The target was a bacterial HicB-like antitoxin domain-containing protein.

Target sequence: MKLSVVLERSEEGGYSVFVPSLPGCISEGETKEEALENIREAIQLYLEPVEDDMGFGPNAEIAELAL

Starting antibody Fv, with heavy chain (HC) and light chain (LC) each numbered sequentially: VH: EVQLVESGGGLVQPGGSLRLSCAASGFTSRVLLENWVRQAPGKGLEWVGEIGNRISGYTTHYAESVKGRFTISRDDSKNSLYLQMNSLKTEDTAVYYCARWPPPGFVSLSKRSQEVPWGQGTTVTVSS VL: DIVMTQTPLSLSVTPGQPASISCKSSQSLQYAKGRYGLNWVLQKPGQSPQRLIYEASNRASGVPDRFSGSGSGTDFTLKISRVEAEDVGVYYCMQTLYGATFGQGTKLEIK

Modelled complex:
């Protein structure tokens, strides 16, 4: 899966980085390489379900879509 | 070294207005939530409100006790955070701190962003 | 509304002895796998608050390793393995997922 990220250089140095298609998925780094590594981790956490999100009602059905 | 400095506190009558400022110096992350927290005399810490970063659209949220009366804004070009307080009540008497911390959710931030010290506070007294 | 409940509200400790402070939230503070929006803040007498612990268990820079945080979900604990005189003050837990909410505070004193 490919996701586009946006890097912005800060006036003070370093980079902020966010994923336009994933609202709230943001990170930063001192270098471009660190920012990209950090946003990769944030994306993985963003897309990984937490146990609270898995509490569905008795009539719920889970389906898998290949993308 | 990052430093947050609040200013603008003072004595004001009930029903009055006051504007607080918080200036940041040194390296500061622009992705952090910027917050106002207050402490009434002899009481614990109470969150007042937050403003998000540019990417989130500078979204604001407020404690119910101040909603409709207080407005938070930030100016990233001046590294400054503001609190406009209107319709002040005696219950608003407190030391007001600015503080920054990571936004909620799926954010991976640098160690530097996790280590912003709190400001020293500015005192607001609302009294007849 | 999220409620943060600290116990005890006051703690008197002989120097060199351990201390433990509990914090319970009215709802889960997990925002990602293994990640929690729970912090511990210390306010020493006459000083501004300072962050001790973030994400439930990570010490802030400069915080001695005698401080440790643990817990998950709704239940969190701050431990001081050996209390020193400089540790006096009021300890707050703080959630940061839904605005922010502080516990009532725990006053630590040396006896």
């Amino acid at each position: 899966m490919k996701l586009s990220v946006v890097l912005e250089r800060s006036e003070e140095g370093g980079y902020s980085v966010f994923v336009p298609s994933l609202p709230g998925c943001i990170s930063e780094g001192e270098t471009k390489e660190e920012a990209l590594e950090n946003i990769r981790e944030a994306i993985q956490l963003y897309l990984e379900p937490v146990e609270d999100d898995m509490g569905f009602g008795p009539n719920a059905e889970i389906a898998e879509l290949a993308l | 070294e990052v430093q947050l400095v609040e200013s603008g506190g003072g004595l004001v009558q009930p029903g009055g207005s006051l504007r607080l400022s918080c200036a940041a110096s040194g390296f500061t992350s622009r992705v952090l939530l910027e917050n106002w927290v207050r402490q009434a005399p002899g009481k614990g810490l109470e969150w007042v409100g937050e403003i998000g970063n540019r990417i989130s659209g500078y979204t604001t949220h407020y404690a119910e006790s101040v909603k409709g009366r207080f407005t938070i804004s930030r100016d990233d070009s001046k590294n400054s955070l503001y609190l406009q307080m209107n319709s002040l009540k005696t219950e608003d008497t407190a030391v007001y701190y600015c503080a920054r911390w990571p936004p909620p959710g799926f954010v991976s931030l640098s160690k530097r962003s996790q280590e912003v010290p709190w400001g020293q506070g500015t005192t607001v007294t609302v009294s007849s | 509304d999220i409620v943060m409940t600290q116990t005890p509200l006051s703690l008197s400790v002989t120097p060199g002895q351990p201390a433990s402070i509990s914090c319970k939230s009215s709802q889960s503070l997990q925002y990602a796998k293994g990640r929690y929006g729970l912090n511990w803040v210390l306010q020493k007498p006459g000083q501004s608050p300072q962050r001790l612990i973030y994400e439930a268990s990570n010490r802030a820079s400069g915080v001695p390793d005698r401080f440790s945080g643990s817990g998950s979900g709704t239940d969190f604990t701050l431990k001081i393995s050996r209390v020193e005189a400089e540790d006096v003050g009021v300890y707050y837990c703080m959630q940061t997922l839904y605005g922010a909410t502080f516990g009532q505070g725990t006053k630590l004193e040396i006896k």

All structures and changes in binding described here were predicted by computer, not measured in the lab.

The first trial was LC R35→M, in CDR-L1. The arginine formed a salt bridge with target E41 and rested against L45 on the same helix. The predicted effect was neutral, and the starting design remained the running best. The methionine could not be placed reliably, but the outcome suggested that this salt bridge was dispensable.

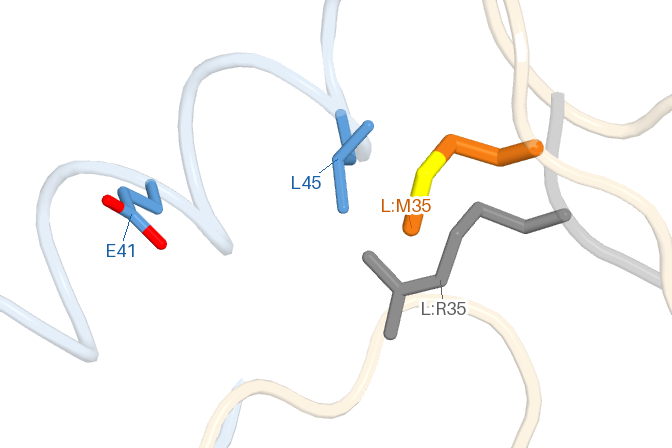
LC R35→M beside target E41 and L45, with the old side chain in gray, the new one in orange and target residues in blue. The close-ups each come from a single predicted structure, whose polar contacts are dashed; only those that persist from model to model count as bonds in the text.

Trial 2 stayed in CDR-L1 with LC Q30→I, replacing a glutamine that lay against V50 in a target loop. The swap was expected to leave affinity about the same. Isoleucine only grazed target D53, so the more hydrophobic side chain apparently found no matching surface to settle on.

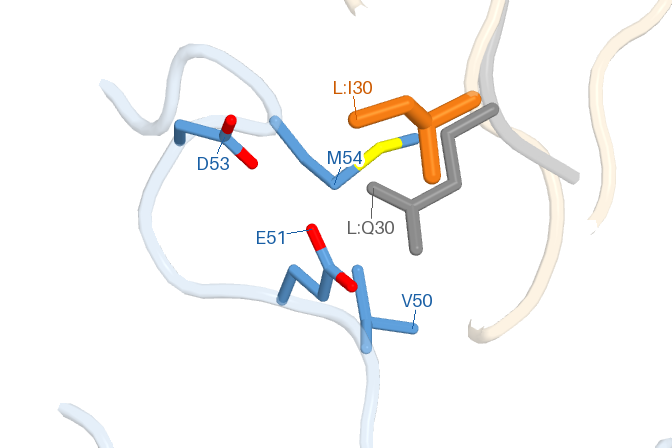
LC Q30→I with target V50, E51, D53 and M54.

Trial 3 made HC R54→K in CDR-H2, where the arginine formed a salt bridge with E8 on a target strand. This was computed to be neutral and was not kept. The lysine's position was uncertain, though retaining the positive charge may have been enough near this glutamate.

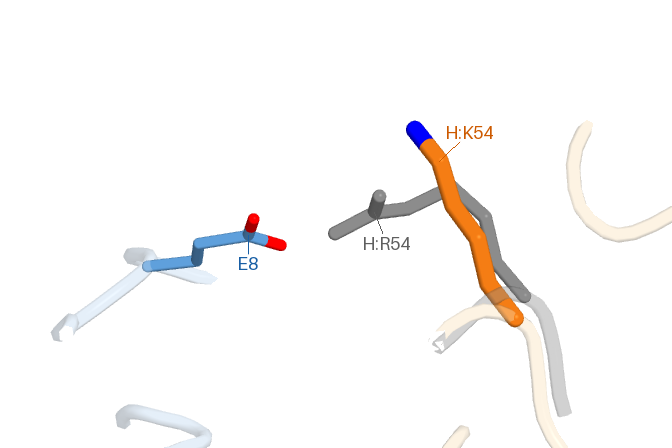
HC R54→K with target E8.

In trial 4, HC T28→Y enlarged a CDR-H1 residue that only brushed target E12. The predicted effect was negligible. Tyrosine made the same glancing contact, which suggested that the position lay too far toward the rim for an aromatic ring to add much.

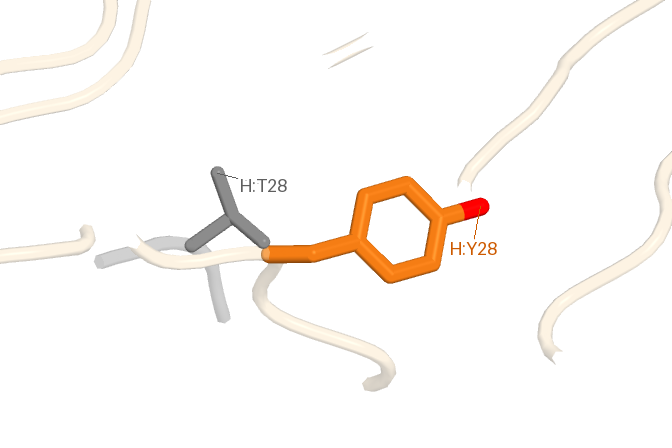
HC T28→Y, with no target residue near enough to be drawn.

Trial 5 moved to CDR-H3 with HC L109→T. The leucine sat against the target strand residues S27 and E28. The swap was computed to be favorable, and this variant became the running best.

Threonine hydrogen-bonded to E34 and N38 on the target helix, something a leucine side chain cannot do. Its neighbors gained contacts too: HC V107 formed a backbone-to-backbone hydrogen bond with target E28 and leaned on N38, while HC S110 hydrogen-bonded to target E30. A small hydroxyl-bearing residue probably suited this polar patch and let the loop settle differently along the strand.

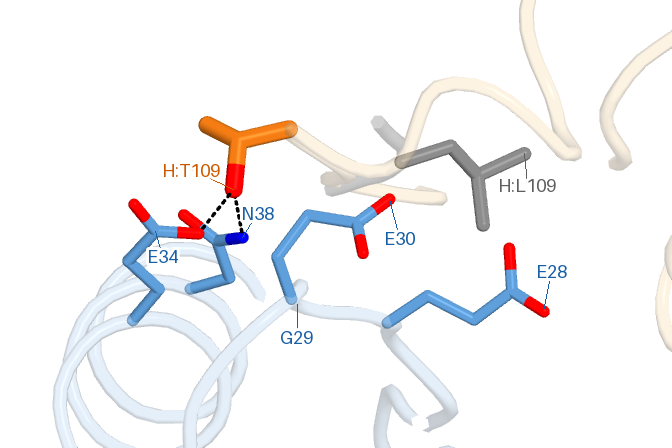
HC L109→T, with the old binder laid onto the new pose, near target E28, G29, E30, E34 and N38.

Trial 6 tested HC F106→W. This CDR-H3 phenylalanine had touched target L45 and Y46 in the starting design, but in the running best it lay along I26, S27 and E28. The predicted effect was negative, so phenylalanine stayed. There was no dependable pose for the tryptophan. Its larger ring may have fitted poorly against the strand, but the contacts could not confirm that.

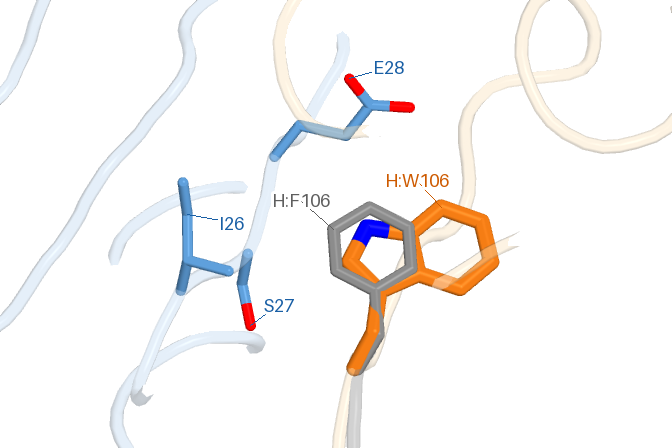
HC F106→W with target I26, S27 and E28.

Next door, trial 7 made HC G105→F. Having no side chain, the glycine only skimmed A42 and L45 on the target helix. The swap was expected to enhance affinity greatly, and it joined HC T109 in the running best.

The new ring packed against target L45 and Y46, the hydrophobic patch that HC F106 had covered at the start. Burying nonpolar surface is generally favorable, and the likely advantage was that the loop now had an aromatic ring for the helix as well as one for the strand.

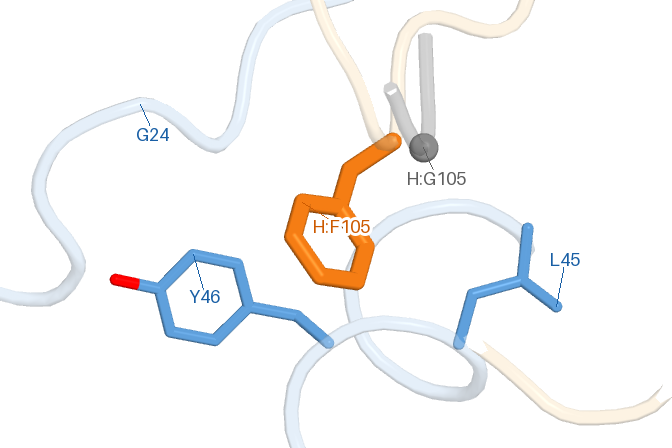
HC G105→F with target G24, L45 and Y46.

Trial 8 was HC V107→H. The valine's backbone hydrogen-bonded to target S27 and to the backbone of E28, while its side chain nestled against N38, E41 and A42 on the helix. The swap was computed to be strongly unfavorable and was dropped.

Histidine kept the helix contacts and the bond to S27 but lost the backbone pairing with E28. HC F106 also lost touch with that glutamate, although HC S108, R112 and S113 made new contacts with it. The ring was probably too bulky for the space between strand and helix, pushing the loop into a poorer arrangement.

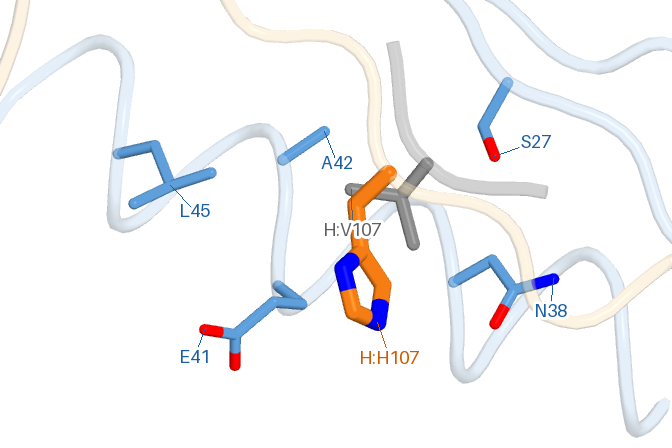
HC V107→H with target S27, N38, E41, A42 and L45.

Trial 9 combined HC V31→I + HC R112→Y. The valine, in CDR-H1, rested on target I26 and E28, while the arginine, in CDR-H3, made only faint contact with target S10, G13, G14, Y15, E28 and E30. The predicted effect was positive, and both swaps entered the running best.

Isoleucine kept the valine's partners, tyrosine lay against target E12, and HC S110 lost its hydrogen bond to target E30. Fuller packing at HC 31 or a steadier contact at HC 112 could have explained the gain. Neither swap was tried alone, so the credit could not be assigned.

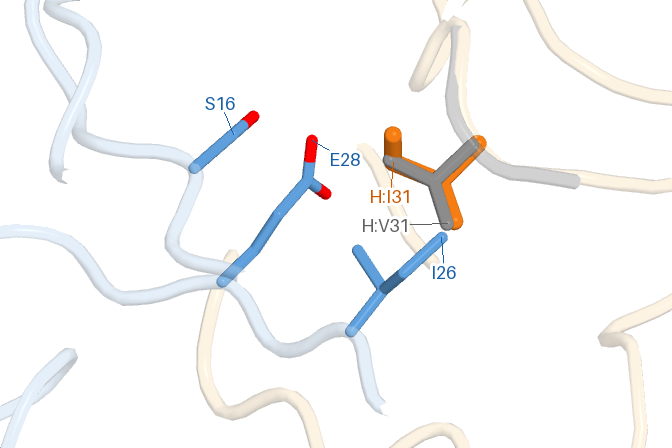
HC V31→I with target S16, I26 and E28.

Trial 10 returned to CDR-L1 with LC A32→H, where the alanine's methyl group touched target L45. This was expected to reduce affinity sharply, and alanine was retained.

Histidine reached both L45 and E48 on the target, but LC K33 stopped packing against E48, and HC V107 lost its backbone hydrogen bond to target S27. The larger residue may have acted as a wedge, gaining a local contact while disturbing the fit as far away as the heavy chain.

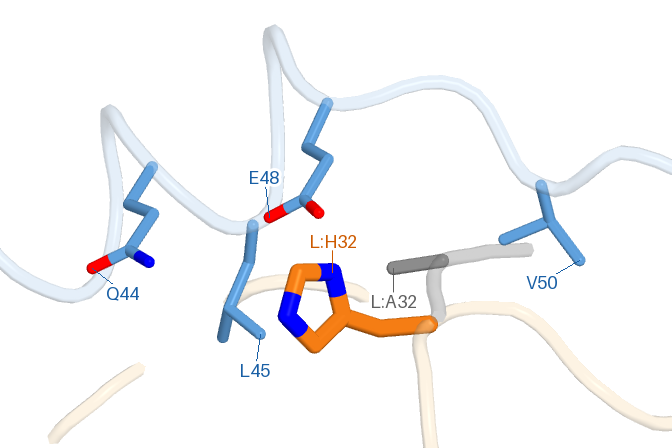
LC A32→H with target Q44, L45, E48 and V50.

Trial 11 made HC V107→D. The valine still linked target S27 and E28, through its backbone, with N38, E41 and A42, through its side chain. The predicted effect was strongly negative, leaving the running best unchanged.

The aspartate could not be modelled with confidence. It would plausibly have put a partly buried negative charge beside target E41. Taken with the histidine result, this suggested that the site called for a side chain both compact and nonpolar.

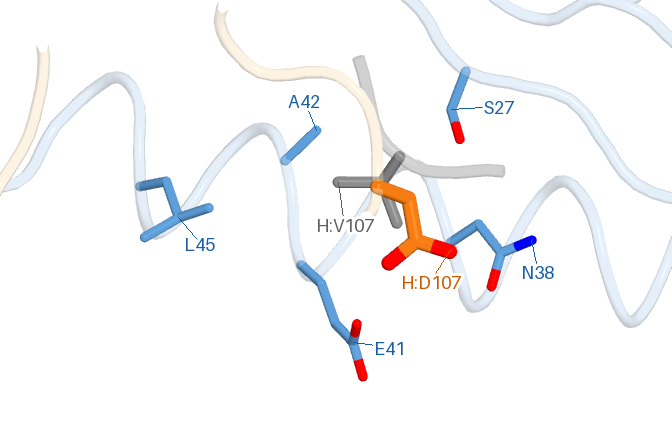
HC V107→D with target S27, N38, E41, A42 and L45.

In trial 12, HC K111→H changed a CDR-H3 lysine whose backbone hydrogen-bonded to target E30. The swap was computed to be neutral and was not carried forward. Histidine preserved that bond and added both hydrogen bonding and packing with E30. These additions may have done little more than replace interactions with water, while the backbone contact was available to either residue.

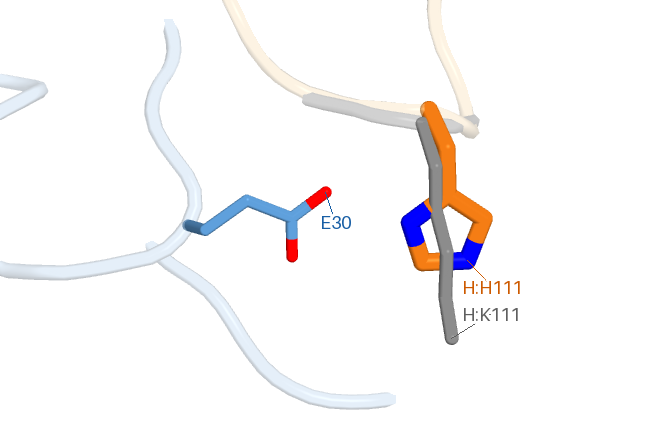
HC K111→H with target E30.

Trial 13 was HC S108→I, at a CDR-H3 serine tucked against target E28. The swap was expected to reduce affinity substantially, so it was set aside.

Isoleucine found no lasting contact with the target. Around it, HC V107 and T109 lost their backbone pairing with target E28, and HC K111 lost its backbone bond to target E30. The branched side chain probably pried this stretch of the loop away from the strand.

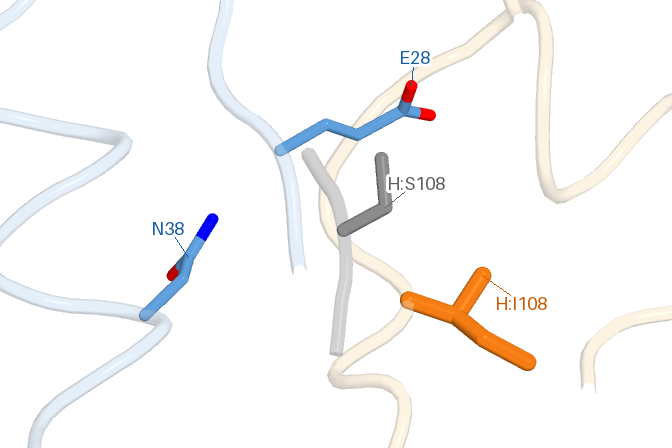
HC S108→I with target E28 and N38.

Trial 14 replaced the same serine, still lying against target E28, through HC S108→H. This was computed to be unfavorable, though less so than isoleucine, and serine stayed.

Histidine only brushed target E28 and N38. HC T109 lost its backbone pairing with target E28, HC S113 lost its hydrogen bond to the same residue, and HC Y112 came off target E12. Since both a nonpolar and a polar replacement fared poorly, limited room was the likeliest shared cause.

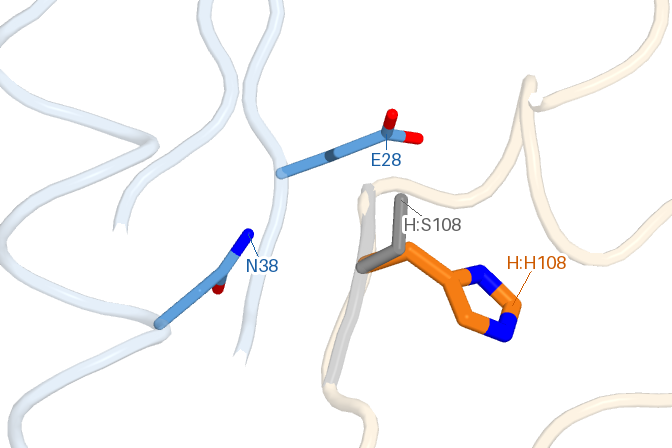
HC S108→H with target E28 and N38.

Trial 15 made LC K33→H in CDR-L1, where the lysine lay along target E48 and formed a salt bridge with it. The predicted effect was neutral, and lysine was kept. Histidine made only light contact with target L45, E48 and V50. The salt bridge seemed to contribute little, as is common for charge pairs exposed to water.

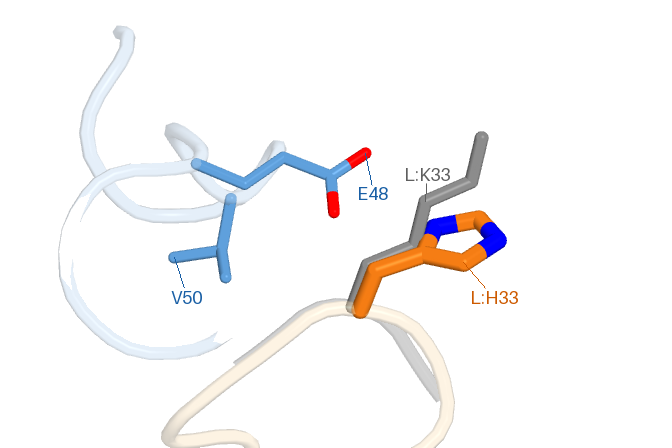
LC K33→H with target E48 and V50.

The best design overall was the one from trial 9, carrying HC V31→I + HC G105→F + HC L109→T + HC R112→Y. Together these swaps were expected to enhance affinity greatly over the start, and the interface was predicted with confidence.

Final sequence: VH: EVQLVESGGGLVQPGGSLRLSCAASGFTSRILLENWVRQAPGKGLEWVGEIGNRISGYTTHYAESVKGRFTISRDDSKNSLYLQMNSLKTEDTAVYYCARWPPPFFVSTSKYSQEVPWGQGTTVTVSS VL: DIVMTQTPLSLSVTPGQPASISCKSSQSLQYAKGRYGLNWVLQKPGQSPQRLIYEASNRASGVPDRFSGSGSGTDFTLKISRVEAEDVGVYYCMQTLYGATFGQGTKLEIK

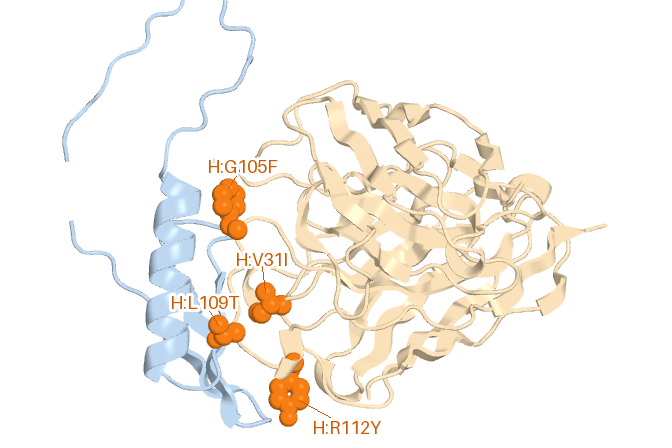
The whole final complex, with the target in pale blue, the binder in pale orange and the side chains that differ from the start as orange spheres.

Against this target, the predictions favored a CDR-H3 that paired its backbone with the strand at target E28 while reaching across to the neighboring helix. That meant an aromatic ring at HC 105 for target L45 and Y46, phenylalanine rather than tryptophan at HC 106, a compact nonpolar valine at HC 107, a small serine at HC 108, and a threonine at HC 109 to hydrogen-bond with target E34 and N38. Around this core, HC I31 and Y112 were favored as a pair, the untested HC I55 covered target F18 and I26, and a small alanine at LC 32 suited target L45.

The predictions argued against added bulk at HC 107, HC 108 and LC 32, and against a negative charge at HC 107. Although the target surface was rich in glutamates, removing the positive charge at LC 33 or LC 35 individually made little computed difference. The favored approach was to cover the helix's hydrophobic patch and satisfy its polar residues while leaving the backbone hydrogen bonds along the strand undisturbed.